Engineer: The target is a helix-turn-helix domain-containing protein from Bacillus, possibly just one domain of it: MSYQEHVKTIQETLIYIEQYLKDDLPLQTLAKHAGYSRFHFHRMFKKVMKKSVVDYIRARRMTQAAKDLIHTDQRAIDIALQYRFGSQESFPRAFKKIYDMSPVRYRRLLKNVIDK

The starting binder is this nanobody: EVQLVESGGGLVQPGGSLRLSCAASGFPFRYYFMYWVRQAPGKGLEWVATISPFGGRTYYVDSVKGRFTISRDNAKKSLYLQMNSLRAEDTAVYYCARSLFFTPFPGGGLYDFDYRGQGTLVTVSS

Predicted structure:
């Protein structure tokens, strides 16, 4: 399989990840979807994306959580649980590293901006 | 109306410098992640740099790290890209873009931009 075919396979995996961001996405499931062994999938994903699949999924979940913060009235803790934050670092700390403010402050500032 | 207008492109020799500007209007600029992306002739879009809304965090593609500097002035609603030590491979149309949300791995082709400008051409040639 050529490198370009591997790139296409990884891109299809990204579409799958987007559809199931709220679900458990273990490496075995993703590797099976891509038609790779776990080891080959991990290596190829990192080669193509320059990041591990775990880091990629965490980052995508953070982005979708930020969208839900400003588009819904769900409590920040419920959004965090839906996107499976809670095992490695708290959602507010991870959020602040990217957005430079807490999720509650982000919602307050941005909801006012988009509602006007 | 939302507008992003790039300027500052031109012809420059290898090793030279250029400073790109992007003038923003029609939206609350300070709340947006701002991006520079580029498109070389016959190629797809390539992410170049990202700056957080308040300017505290910057991110660069490896090929420009140490040579390019992204900055913003929220009072002037302006985004900048200082490009030093330019190379032939930096030849591209450069676009500024905005998003409320961080786009964590744009090298994979998934971009969450809701607006981008019309671009400014940078040509690096002897």
């Amino acid at each position: 399989m050529s490198y370009q075919e591997h790139v296409k396979t990884i891109q299809e995996t990204l579409i799958y990840i987007e559809q199931y961001l709220k679900d458990d996405l273990p490496l075995q499931t993703l590797a099976k979807h891509a038609g790779y062994s776990r080891f080959h999938f991990h290596r190829m994903f990192k080669k193509v994306m320059k990041k591990s699949v775990v880091d990629y999924i965490r980052a995508r979940r953070m982005t979708q959580a930020a969208k839900d913060l400003i588009h819904t009235d769900q409590r920040a803790i419920d959004i965090a649980l839906q996107y499976r934050f809670g095992s490695q670092e708290s959602f507010p700390r991870a959020f602040k590293k990217i957005y430079d403010m807490s999720p509650v402050r982000y919602r307050r500032l941005l909801k006012n901006v988009i509602d006007k | 109306e939302v507008q992003l207008v790039e300027s500052g492109g031109g012809l420059v020799q290898p090793g030279g410098s250029l400073r790109l500007s992007c003038a923003a209007s029609g939206f609350p600029f300070r709340y947006y992640f701002m991006y520079w992306v580029r498109q070389a002739p016959g190629k797809g879009l390539e992410w170049v740099a990202t700056i957080s809304p308040f300017g505290g965090r910057t991110y660069y593609v490896d090929s420009v790290k140490g040579r390019f500097t992204i900055s913003r002035d929220n009072a002037k609603k302006s985004l900048y890209l200082q490009m030093n030590s330019l190379r032939a491979e930096d030849t591209a149309v450069y676009y500024c873009a905005r998003s409320l949300f961080f786009t964590p791995f744009p090298g994979g082709g998934l971009y969450d931009f809701d607006y981008r400008g019309q671009g400014t051409l940078v040509t690096v040639s002897s």

How does it sit on the target?

Analyst: All structures and binding changes here are computational predictions, not measurements. Numbering runs sequentially along each chain, not by an antibody scheme.

CDR3 lies across the target's helices. Its F101 rests against target T63, A66, K67 and I70, its F102 backbone hydrogen-bonds to target T63 and Y99, and its F105 meets target K51, Y56 and A59. In CDR1, Y31 covers target L109, L110 and V113, while F33 touches target I98 and Y99. Salt bridges join binder R57 to target D100 and binder D112 to target K67.

Engineer: What does P28T/T103L/L110D do in the binder?

Analyst: Predicted affinity is essentially unchanged, so the starting design remains the incumbent. Binder position 28 lets go of target V113, and neither L103 nor D110 finds a steady partner. The binder's G56 gains a backbone hydrogen bond to target D100, which may offset the loss.

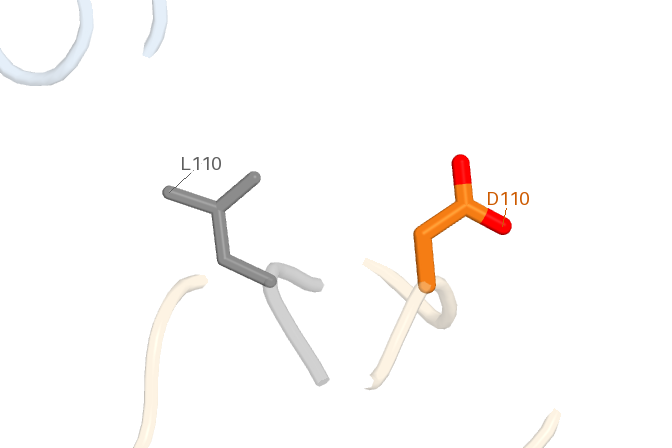
L110D is shown with the old binder laid onto the new pose and no target residue near enough to draw; close-ups show old side chains in gray, new ones in orange and target residues in blue. Each close-up shows one of several predicted models, with close polar atoms joined by dashes; only those that persist from model to model count as bonds in the text.

Engineer: How about F33M/F101W/F105W?

Analyst: Predicted affinity decreases. The tryptophans reach the same target residues as the phenylalanines did, so their bulk brings no new partners. Binder M33 keeps target Y99 but loses I98. Either the lost ring or a poorer fit of the larger ones could be responsible.

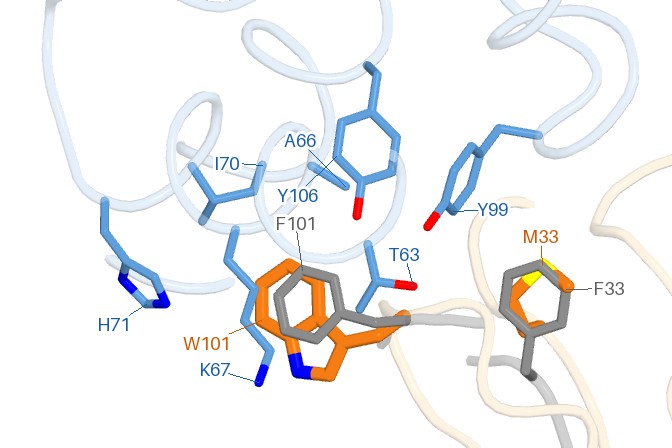
F101W and F33M are shown with target T63, A66, K67, I70 and Y99.

Engineer: And the variant S52F/G56R/L100W?

Analyst: It lowers predicted affinity. Binder F52 gains target I98, R56 has no steady partner, and W100 trades target L110 for H71, I114 and a backbone hydrogen bond to Y106. Meanwhile, binder F102 loses its hydrogen bond to target Y99, and CDR1 loses some packing. The larger residues may be unsettling their neighbors.

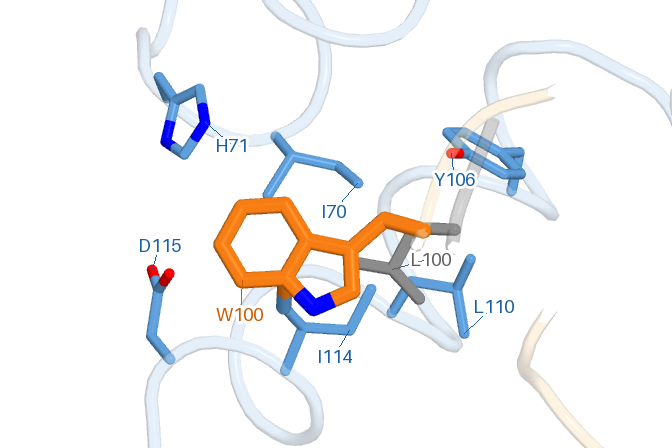
L100W is shown among target I70, H71, Y106, L110 and I114.

Engineer: What happens with T103D/G108F/L110R?

Analyst: Predicted affinity increases, and this variant becomes the incumbent. Binder L110 only grazes the target, whereas R110 forms a salt bridge with target E18 and lies against target R60, despite their like charges. Binder F108 settles against target M49, which glycine hardly reaches. Binder D103 has no steady contact in this model. The wider footprint plausibly helps, though no substitution is isolated.

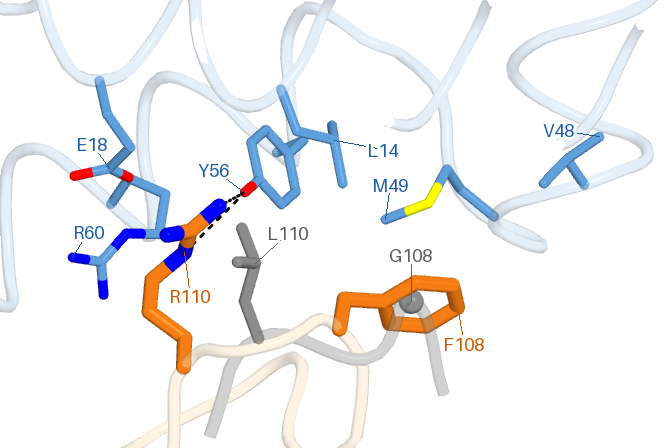
L110R and G108F are shown with target L14, E18, M49, Y56 and R60.

Engineer: On that background, what does G55R/F108Q do?

Analyst: It raises predicted affinity, so both substitutions carry forward. Binder R55 lies against target D100 and makes a backbone hydrogen bond to it, where glycine has no steady contact. Binder Q108 still touches target M49, so that contact needs no ring. Binder F54 also gains target L109, and binder D112 pairs with target R60, although R57 loses its packing against target K97. A better-seated CDR2 may contribute.

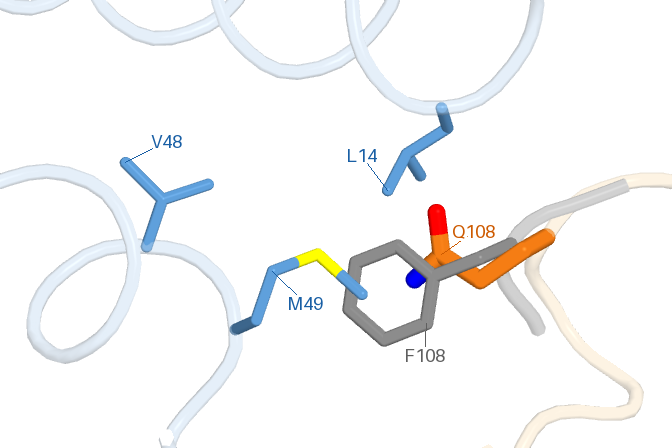
F108Q is shown beside target L14, V48 and M49.

Engineer: How does Y31R/F33L/R55G compare?

Analyst: Predicted affinity decreases sharply. Binder R31 hydrogen-bonds to the backbone of target L109 and keeps V113, but gives up the tyrosine's packing against target L109 and L110. Binder L33 retains target Y99, and G55 keeps only the backbone bond to target D100. The salt bridges from binder R57 to target D100 and binder D112 to target R60 also go. These losses apparently outweigh new contacts from binder S52 and P53.

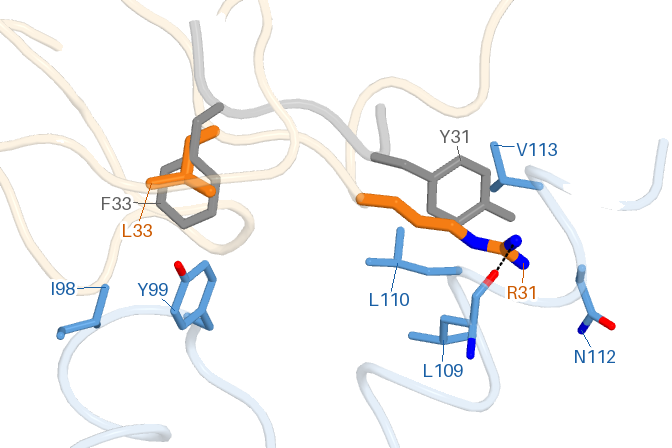
Y31R and F33L are shown with target I98, Y99, L109, L110 and V113.

Engineer: What about L100D/F101P/D103Y?

Analyst: There is a decrease in predicted affinity, and the pose shifts. Aspartate at binder position 100 loses target Y106, L110 and I114, a largely hydrophobic surface ill suited to a charge. Binder P101 leaves target A66, K67 and I70 for Y106 and I114. Binder Y103 reaches target T63 and K67, but forfeits the salt bridge that D103 makes with target R60 in the incumbent.

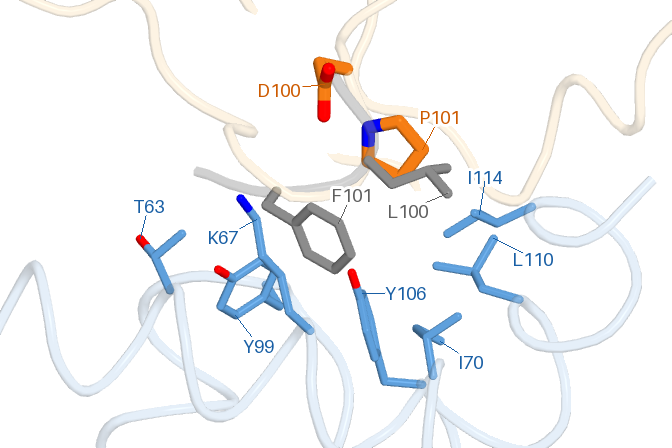
F101P and L100D are shown with target K67, I70, Y106, L110 and I114.

Engineer: And F33G/F101Y/Y111S?

Analyst: Predicted affinity falls steeply. Binder Y101 keeps the phenylalanine's partners and adds a hydrogen bond to target H71, while position 111 has no steady contact either way. Binder G33 loses target Y99, and packing thins at binder F54, F105 and Q108. Removing the side chain at 33 is a plausible cause, but it is not tested alone.

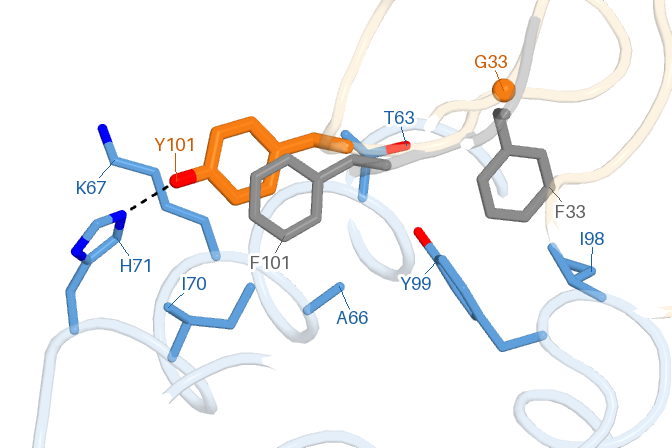
F101Y and F33G are shown with target A66, K67, I70, H71 and Y99.

Engineer: What comes of Q108F/R110N?

Analyst: Predicted affinity holds about level, and the incumbent stays. Binder N110 loses the salt bridge but still touches target E18 and hydrogen-bonds to target Y56. It also removes a positive charge beside target R60, which may compensate. Binder F108 slips off target M49, suggesting that this contact is dispensable.

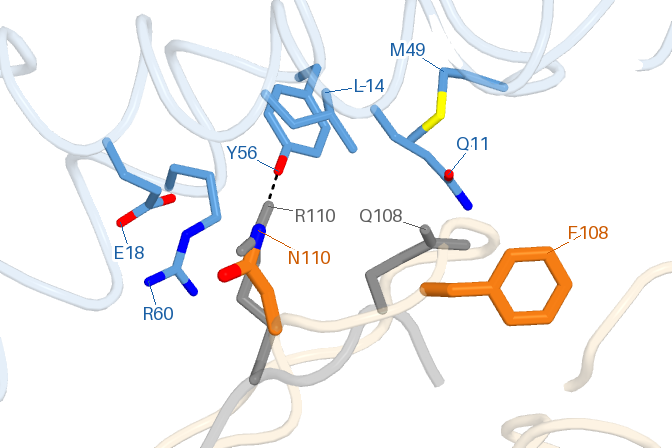
R110N and Q108F are shown with target Q11, L14, E18, M49, Y56 and R60.

Engineer: How does R55G/D103L fare?

Analyst: Predicted affinity decreases. Binder G55 loses target D100, and neighboring F54 loses target D100 and L109. Leucine at 103 cannot replace the salt bridge to target R60, and binder R110 loses its bridge to target E18. Both loops give up contacts, so the cost cannot be assigned to one.

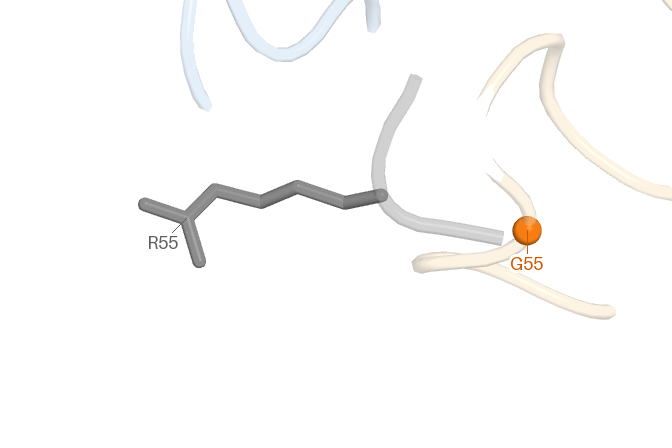
R55G is shown with the old binder laid onto the new pose and no target residue close enough to draw.

Engineer: What does R57I/L100I/F101M/F105Y give?

Analyst: A large decrease in predicted affinity. Isoleucine at 57 can make neither the salt bridge to target D100 nor the hydrogen bond to the target K97 backbone. Binder M101 touches target T63 instead of A66, K67 and I70, binder Y105 loses target A59, and binder D112 no longer pairs with target K67. Binder I100 keeps the leucine's partners, making it a less likely cause.

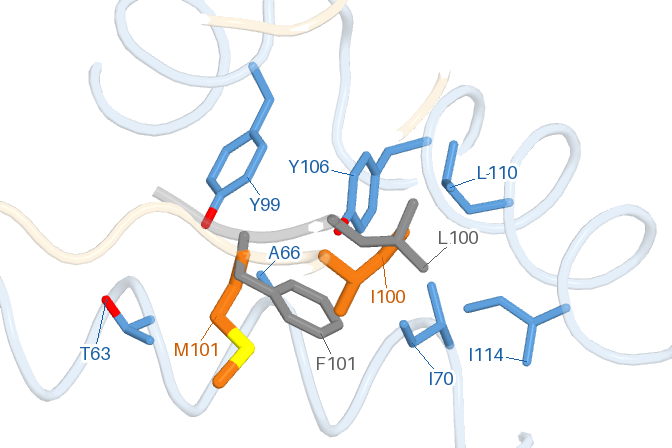
L100I and F101M are shown with target T63, A66, I70, Y106, L110 and I114.

Engineer: And F102M/F105I?

Analyst: Predicted affinity barely moves, so the incumbent is kept. Binder M102 preserves the backbone hydrogen bonds to target T63 and Y99 and the contact with I98, none of which requires a ring. Binder I105 retains only target Y56. The contacts don't explain why that loss costs so little.

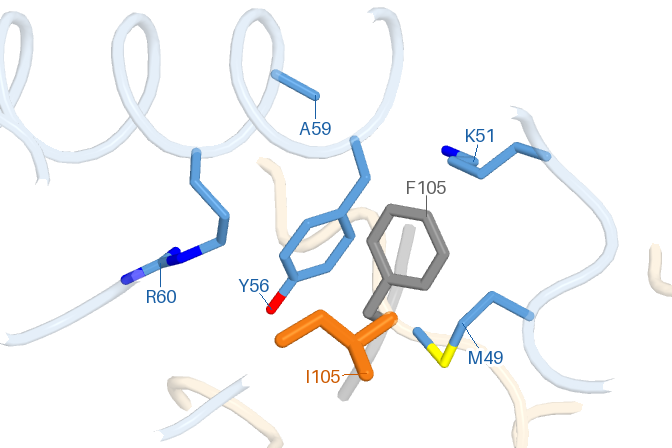
F105I is shown with target M49, K51, Y56, A59 and R60.

Engineer: What happens with F33P/F102Y?

Analyst: Predicted affinity decreases greatly. The model finds no reliable pose, so new contacts cannot be read. In the incumbent, both binder positions meet the target's I98 and Y99 patch. Proline might distort the backbone, or the added hydroxyl might fit poorly, but both ideas are conjecture.

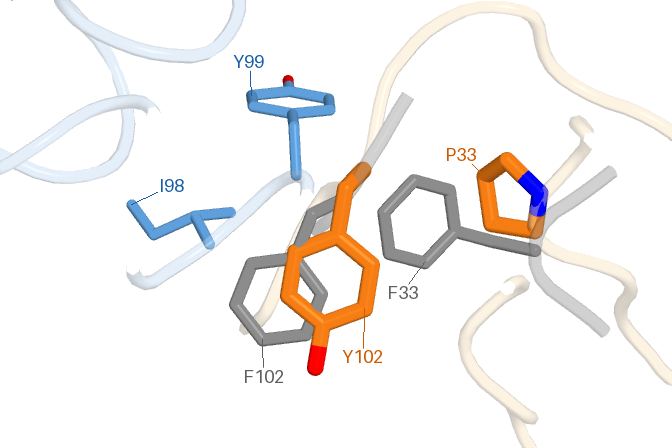
F102Y and F33P are shown with target I98 and Y99.

Engineer: How about F33W/F54V/Y59F/D112K?

Analyst: This variant decreases predicted affinity. Binder W33 adds target I98, but the smaller V54 loses target M101 and L109. Reversing the charge at binder 112 removes its salt bridges to target R60 and K67, basic residues unlikely to welcome lysine. Binder position 59 has no steady contact before or after.

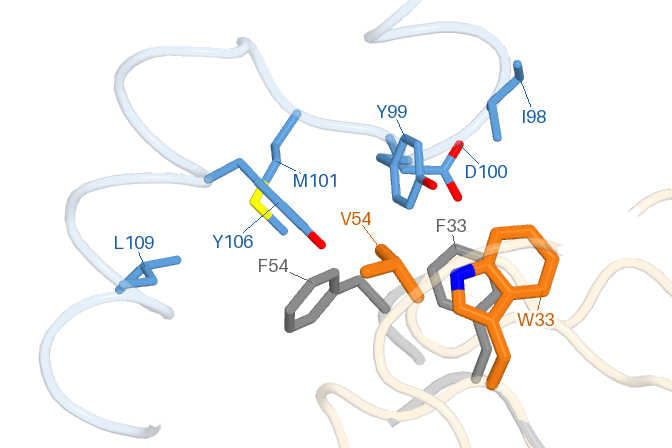
F54V and F33W are shown with target I98, Y99, D100, M101 and L109.

Engineer: And S52D/L100Y/F105I?

Analyst: Predicted affinity drops sharply. Binder S52 sits near target D100, so aspartate there may repel it, and binder R57 does lose its salt bridge to that residue. Binder Y100 gives up target L110 and hydrogen-bonds to H71, resembling the earlier tryptophan's shift. Binder I105 loses target A59, but it is tolerated alongside F102M, which points toward the other substitutions.

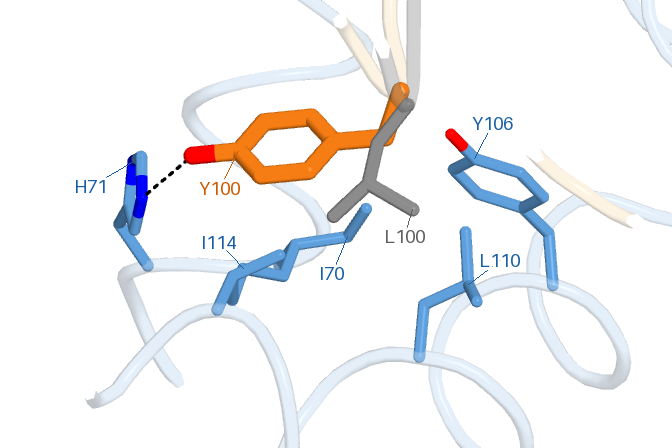
L100Y is shown among target I70, H71, Y106, L110 and I114.

Engineer: What does R55K/P106L/R110L/Y111H do?

Analyst: Predicted affinity increases, making this the incumbent. Binder L110 now nestles against target L14 and I15, while H111 takes over the arginine's contacts with target E18 and R60 and its hydrogen bond to Y56. Binder K55 keeps target D100, and L106 has no steady partner. Dividing hydrophobic and polar roles between neighbors may outweigh the losses, which include the salt bridges from binder R110 to target E18 and binder D112 to target R60.

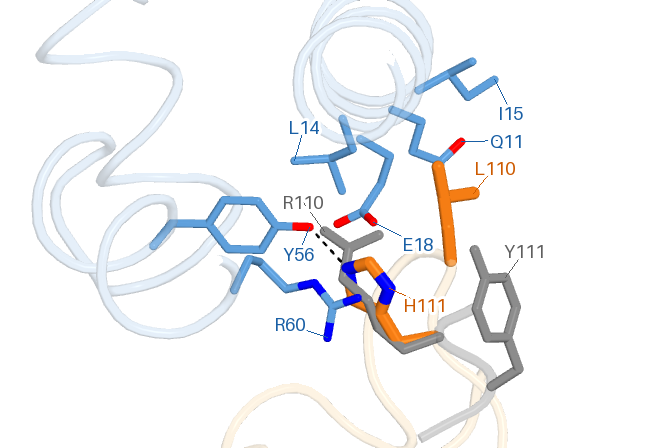
R110L and Y111H are shown with target L14, I15, E18, Y56 and R60, with the old binder laid onto the new pose.

Engineer: Which design is best overall?

Analyst: That variant, whose predicted affinity is far above the starting design's and whose modelled interface is confident. Its net substitutions are G55K/T103D/P106L/G108Q/Y111H, giving: EVQLVESGGGLVQPGGSLRLSCAASGFPFRYYFMYWVRQAPGKGLEWVATISPFKGRTYYVDSVKGRFTISRDNAKKSLYLQMNSLRAEDTAVYYCARSLFFDPFLGQGLHDFDYRGQGTLVTVSS

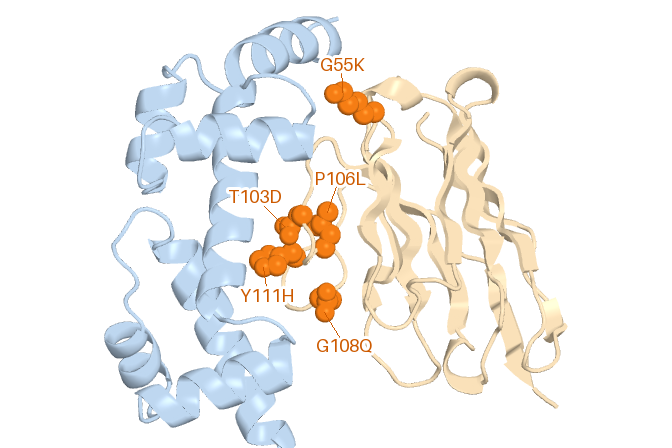
The whole final complex is shown with the target in pale blue, the binder in pale orange and side chains that differ from the start as orange spheres.

Engineer: So what does this target want from a binder?

Analyst: Substitutions come in groups here, so individual preferences are inferences. The predictions favor a hydrophobic center: binder Y31 and F54 around target L109, F33 over target Y99, an aliphatic residue at 100 against target L110 and I114, and F101 against target A66, K67 and I70. Binder 102 supplies backbone hydrogen bonds, and methionine there is tolerated together with isoleucine at 105.

Around that center, they favor complementary charges: basic binder residues at 55 and 57 near target D100, and acidic ones at 103 and 112 facing target R60 and K67. At the edge, they favor binder L110 against target L14 and I15, with polar H111 reaching target Y56.

They disfavor variants that replace the binder's F33 or F101, put a charge or a large ring at 100, strip the side chain from 55, place an acid near target D100, or turn the acid at binder 112 into a base.